Side-chain swaps in a minibinder against translation initiation factor IF-3

The target was translation initiation factor IF-3 from Hyphomonas neptunium.

Target sequence: MARRPEADAPPKKQAGPRINEEIRAAKVLLIDENGEKQGVMPLAAALDAAREASMDLVEVSAGQETPVVKILDYGKLRFEERKKKAAARKKQKSSELKEIKIRPNIDTHDYEVKARAIARFFEEGDKVKITLRFRGREMAHQHLGMELLEKVKKDFEETAKVELEPKLEGKQMTMVLAPR

Starting binder: SEQERLVAQIDEYARAAREEEEDEEVRRDYERALELIERIREAAKDPRNAEELRRLLEELRRLAEKYPYNVGLVFIKELVDVALWYLEEEARQ

Predicted starting complex, target first:
């Protein structure tokens, strides 16, 4: 079995149109780079016209006998599209609110596990709600809960901002951090 | 007819392109495009609707031209131009 380099990855089902040598027809209806219909011609002649324009020949319509092809700079179109999509993703990425539950007496190892999870959520653009729940005798140690949330705030001050300051509500202490 | 087949191509392409579109504003305009395409499909069933068909195709073209670097909408625009060309050819007969 031949190893599959990425050059071999796009097999049969392409999202994009057929271009240049991928076009399979004897004759085509050519629309030039200016949008002018040049008429029906052999595929080879249309390919030559695209080369003279330093552009691509792109199959717009797969007609039964005579597909419609257009001369356009497909590489530039794809490049500009990727650029616009990347910018739009930054604008439209919705954040989610993830919850991380921590015990007031969490040890160092478990804290580091939770901190890595929090960091990963910020990298994904998500907000993190950190909840400390006090149980039984833990209620006597509410100051440890506040100290722990202050530690989390300090540990992430470079990568996150406080959206909701630590506060106690019943048996829970809650803080919300958002990625910068 | 060639018009009906071409409109079916436009519909199939638009549905596939919408599903891959991640920009919410563009996705909303794909939805509008699909609504126009359905009306175009209905108009294309009867040659007597040529004026309405042309008007709808021109509206779809204007919608697609809002995004000159969206590959899907660029191709929809090109297909619409072909459909308009076929419509003019039929009128000359």

All structures and binding verdicts here came from computed predictions, not from measurements.

The first mutant, E78R, was predicted to bind far worse than the starting binder, which remained the parent sequence. E78, on binder helix 4, had rested against target V60 and K70. With arginine there was no reliable model of the complex, so repulsion from the positive K70 was a plausible cause but only an inference.

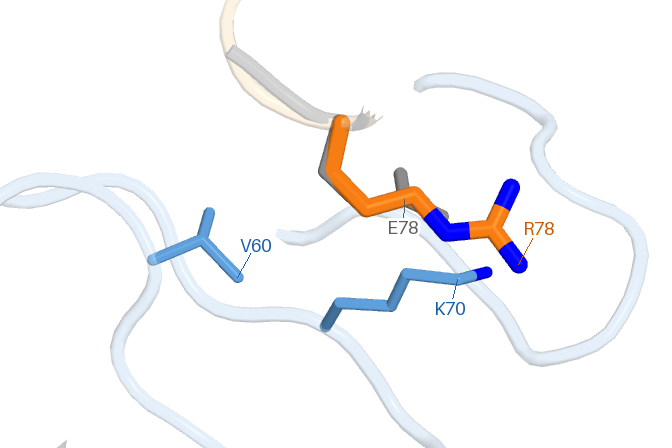
E78R beside target V60 and K70, with the old side chain in gray, the new one in orange and target residues in blue. Each close-up shows one of several predicted models, with close polar atoms joined by dashes; the text follows the consensus of the predictions, so the two can differ.

E25A left the modelled interaction about as strong as before and was not kept. Neither glutamate nor alanine at this helix 2 position made a lasting contact with the target, so there was probably little to lose.

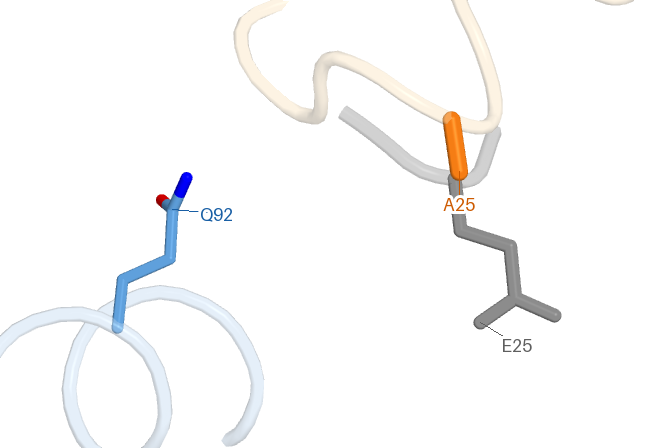
E25A, shown with target Q92.

Y69R was a poorer predicted binder. The tyrosine, in a binder loop, had lain against target E80. Arginine might have paired with that glutamate, but it settled against target K84 instead, an unpromising neighbor for another positive side chain.

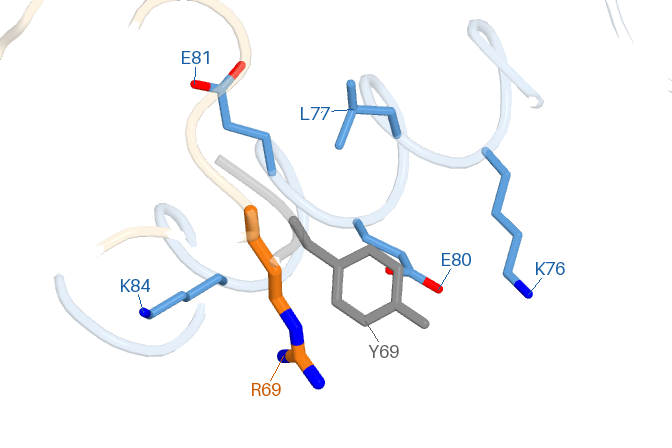
Y69R among target L77, E80, E81 and K84.

F75P was predicted to destabilize the complex severely. The phenylalanine on helix 4 had covered a nonpolar patch formed by target P17, V58 and V60, and the mutant could not be placed with confidence. Proline removed the aromatic ring and, lacking a backbone NH, may also have disrupted the helix.

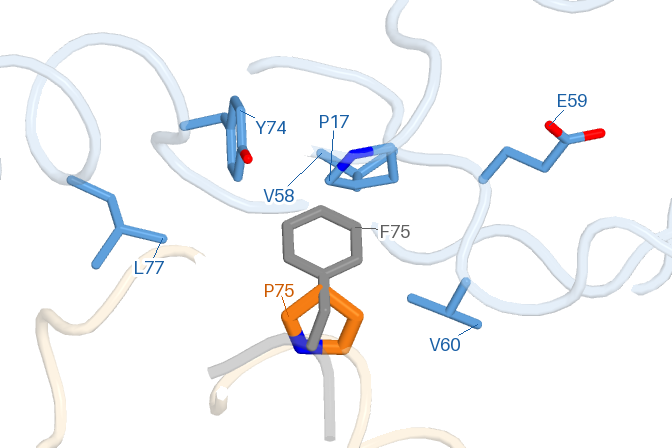
F75P with target P17, V58 and V60.

With Y69R+F75Q, the modelled interaction got weaker. This time binder R69 did form a salt bridge with target E80, but Q75 kept only target P17, losing both valines, and binder K77 came close to the like-charged target K70. The salt bridge apparently could not offset the other changes.

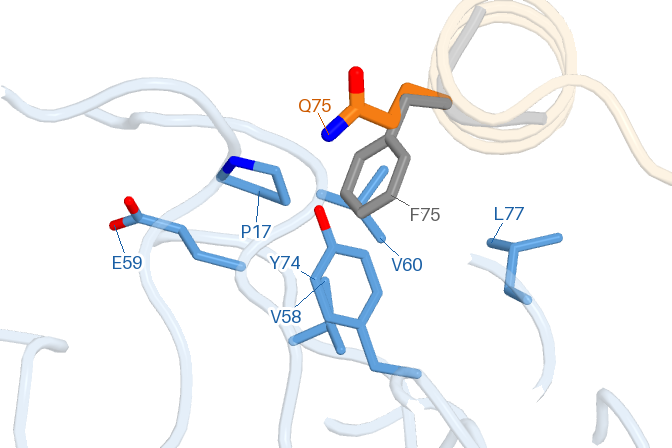
F75Q with target P17, V58 and V60.

R5H+D23R was expected to reduce affinity. Position 5 on helix 1 only grazed the target loop around G63 with either residue. In a binder loop, R23 leaned on target A88 and Q92, where aspartate had just brushed A88. Meanwhile binder Q9 lost its hydrogen bond to target S61, which may have outweighed the added contact.

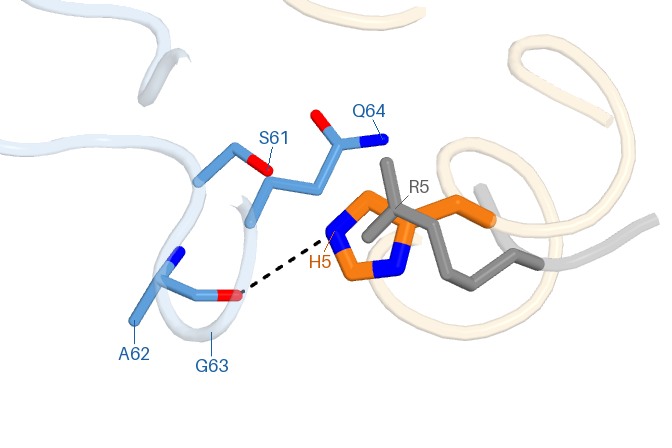
R5H near target S61, A62, G63 and Q64.

Y69K was predicted to bind worse. Lysine gave up the tyrosine's contact with target E80 and found no steady partner. As with arginine, a long positive side chain seemed a poor match for a surface that carried K84 alongside its glutamates.

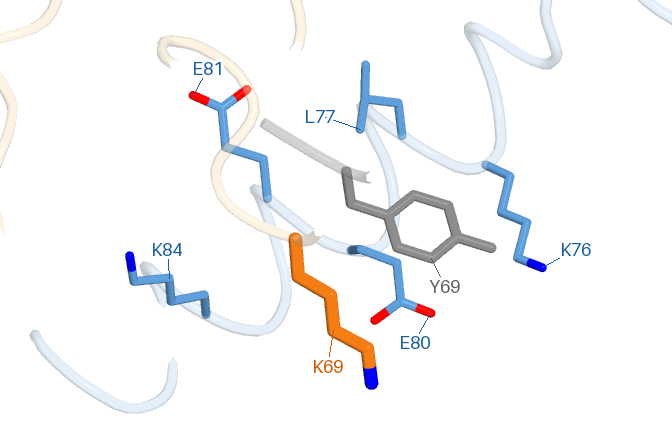
Y69K with target E80, E81 and K84.

Q9V strengthened the modelled interaction and became the parent sequence. The glutamine on helix 1 had hydrogen bonded to target S61 and the backbone of A62. Valine instead nestled against target S61 and Q64, and binder L79 gained contact with target V68. Exposed hydrogen bonds compete with water, so a compact side chain that fitted this loop may have been worth more.

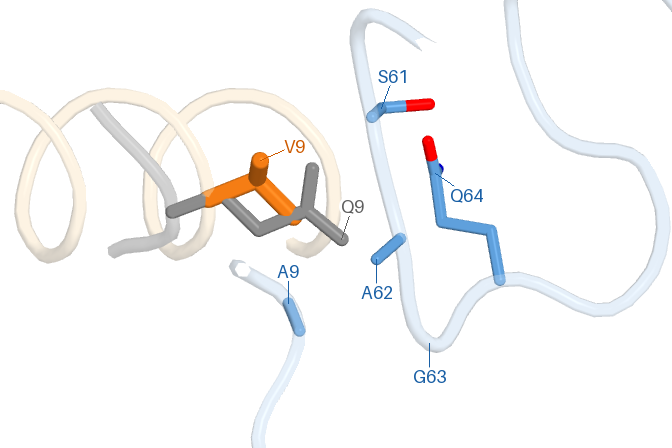
Q9V beside target S61, A62 and Q64.

V9E+W85Y was a far poorer predicted binder than the new parent sequence. E9 hydrogen bonded to target S61, and Y85 on helix 4 retained the tryptophan's partners, target L29 and K37. However, the binder shifted. Its R5 gained a hydrogen bond to the backbone of target G63, while its F75, L79 and V82 lost target V60, V68 and L29, respectively. That lost nonpolar packing was the likely cost, though neither swap could be blamed alone.

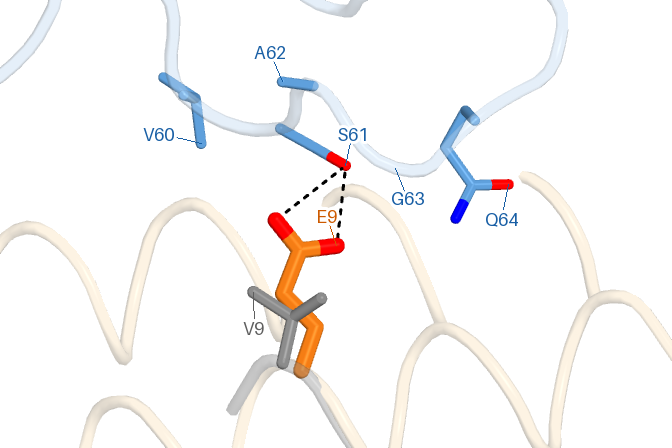
V9E near target S61 and Q64, with the old binder overlaid on the new pose.

D23V+V74W was predicted to destabilize the complex greatly. V23 stayed at the fringe, near target A88 and Q92. On helix 4, V74 had touched target L77, and tryptophan also reached target L72 and Y74. But the binder moved, separating its V9, F75 and L79 from target S61, V58 and V68, respectively, and bringing its K77 near target K70. The large ring may have won local contacts at the expense of the overall fit.

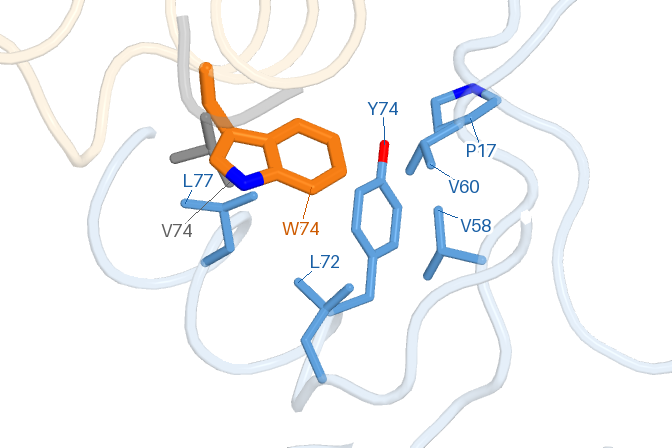
V74W among target L72, Y74 and L77.

The modelled interaction got much weaker with E21Y+V71R. In a binder loop, Y21 made fuller contact with target K85. V71 on helix 4 had sat against target L77 and E81, with a hydrogen bond from its backbone to E81. Arginine formed a salt bridge with that glutamate and a hydrogen bond to target Y74, but also approached the positive target R78. Binder E20 neared target E81, binder E22 lost its salt bridge to target R89, and binder L79 and W85 lost nonpolar contacts. Together these costs probably exceeded the gains.

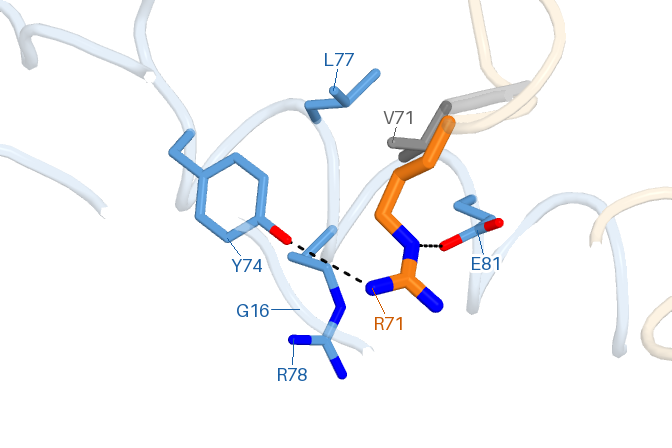
V71R with target Y74, L77, R78 and E81.

Lower affinity was expected for E21K+D23L. Both loop positions had only skimmed the target. Now the backbone of K21 hydrogen bonded to target R89, and L23 rested on target A88. Between them, binder E22 switched its salt bridge from target R89 to K85 and came near the negative E81, possibly a less favorable arrangement of charges.

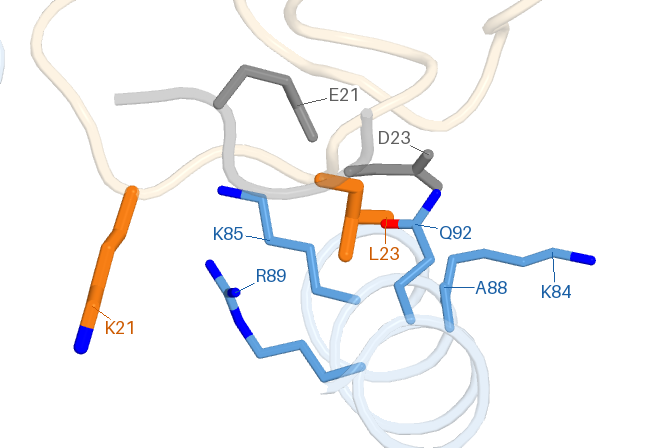
E21K+D23L alongside target K85, A88, R89 and Q92.

Y86F made no appreciable difference to predicted binding, and the parent sequence stayed as it was. Without its hydroxyl, this helix 4 ring sat more fully on target L29, but binder V9 lost contact with target S61. The two effects may have cancelled.

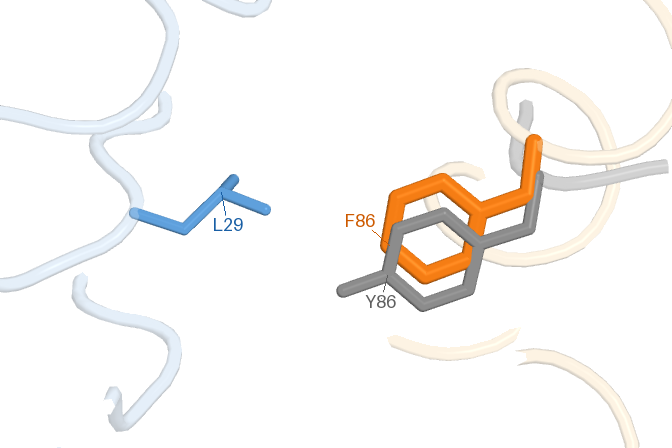
Y86F next to target L29.

E12L+Y69Q was predicted to bind much worse. Position 12 on helix 1 had no stable target contact before or after. Y69 had lain against target E80 and K84 in the parent sequence, whereas glutamine hardly reached them. The binder shifted, gaining contacts with target Q64 and R78 but pulling its L79 off target V68 and its V82 and W85 off target L29. Lost support at position 69 was a possible cause, although E12L was not tested separately.

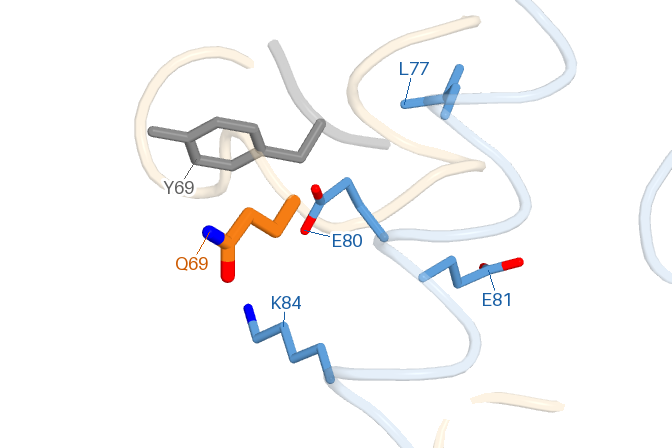
Y69Q with target E80, E81 and K84.

V74R was expected to reduce affinity sharply. It traded valine's nonpolar contact with target L77 for a positive charge near target K70, and binder W85 lost target L29. Like E78R, it suggested that the surroundings of that lysine were a poor place for arginine.

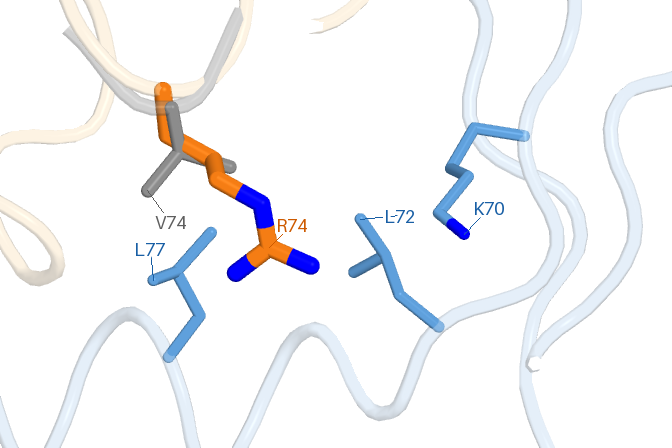
V74R near target K70, L72 and L77.

F75Y+W85Y weakened the modelled interaction drastically. No dependable pose emerged, so contacts could not explain the result. A hydroxyl at binder position 75 might have been costly to bury against target P17, V58 and V60, but W85Y had also appeared in an earlier mutant that fared badly and could have contributed.

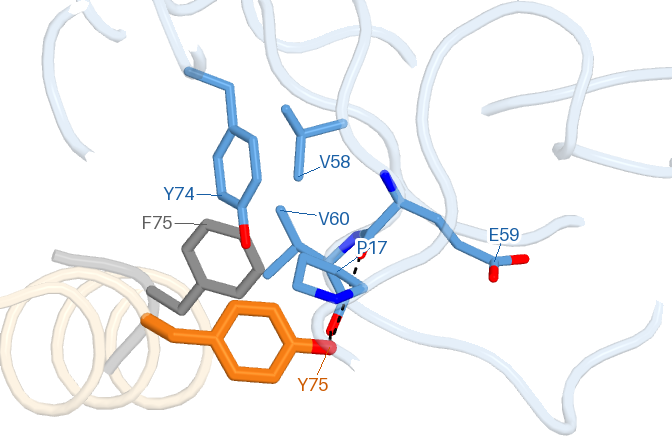
F75Y with target P17, V58 and V60.

E20W gave a poorer predicted binder. Tryptophan on helix 1 lay against target K13, which glutamate had scarcely touched, while binder W85 lost target L29. A new peripheral contact apparently did not make up for an established one.

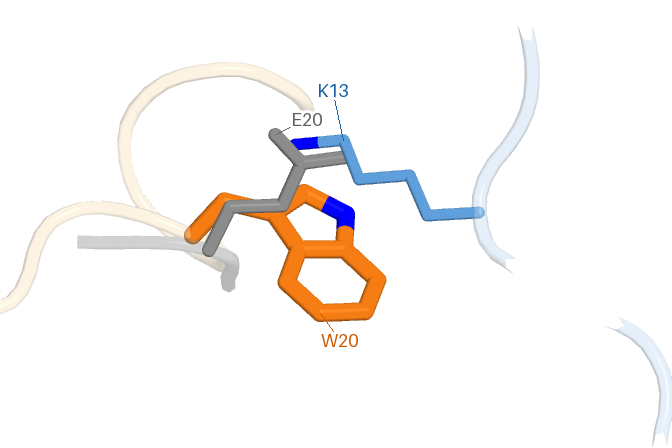
E20W beside target K13.

Y13R+Y69V was predicted to stabilize the complex, and both swaps were kept. On helix 1, Y13 had only brushed target V60, whereas arginine hydrogen bonded to its backbone. V69 held the tyrosine's contacts with target E80 and K84 and added E81, plausibly by fitting against the carbon stems of those charged side chains. Position 69 evidently did not require a ring in this setting, but the gain could not be assigned to either swap alone.

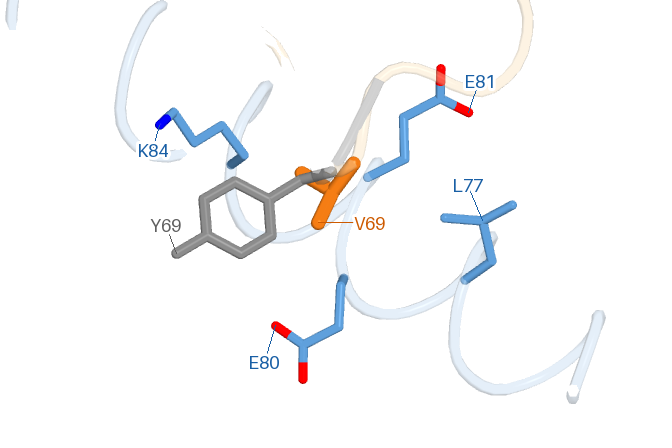
Y69V among target L77, E80, E81 and K84.

The best design overall carried Q9V+Y13R+Y69V and was predicted to bind far better than the starting binder, with a confidently modelled interface.

Final binder: SEQERLVAVIDERARAAREEEEDEEVRRDYERALELIERIREAAKDPRNAEELRRLLEELRRLAEKYPVNVGLVFIKELVDVALWYLEEEARQ

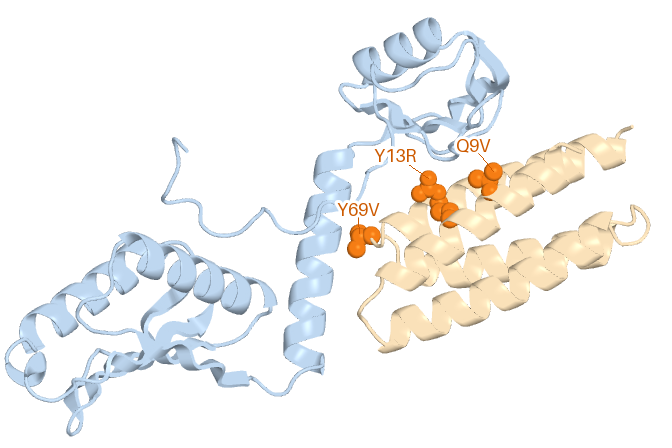
The final complex, with the target in pale blue, the binder in pale orange and the side chains changed by Q9V+Y13R+Y69V as orange spheres.

The predictions favored a largely nonpolar face on binder helix 4: V71 and V74 on target L77, F75 on target P17, V58 and V60, L79 and V82 around target V68, and W85 on target L29 and K37. Around that face, they favored compact valines at binder positions 9 and 69 and an arginine at 13 that reached the target backbone, with the swaps at 13 and 69 supported only as a pair. Acidic side chains suited the target's basic residues, with binder E78 against target K70, and binder E21 and E22 forming salt bridges to target K85 and R89.

The predictions disfavored positive charge near target K70, long polar or basic side chains at binder position 69, and proline at 75. Mutants that included a more polar residue at 75, a bulky one at 71 or 74, or tyrosine at 85 also fared poorly. Added contacts did not improve predicted binding when helix 4 lost part of its nonpolar packing in exchange.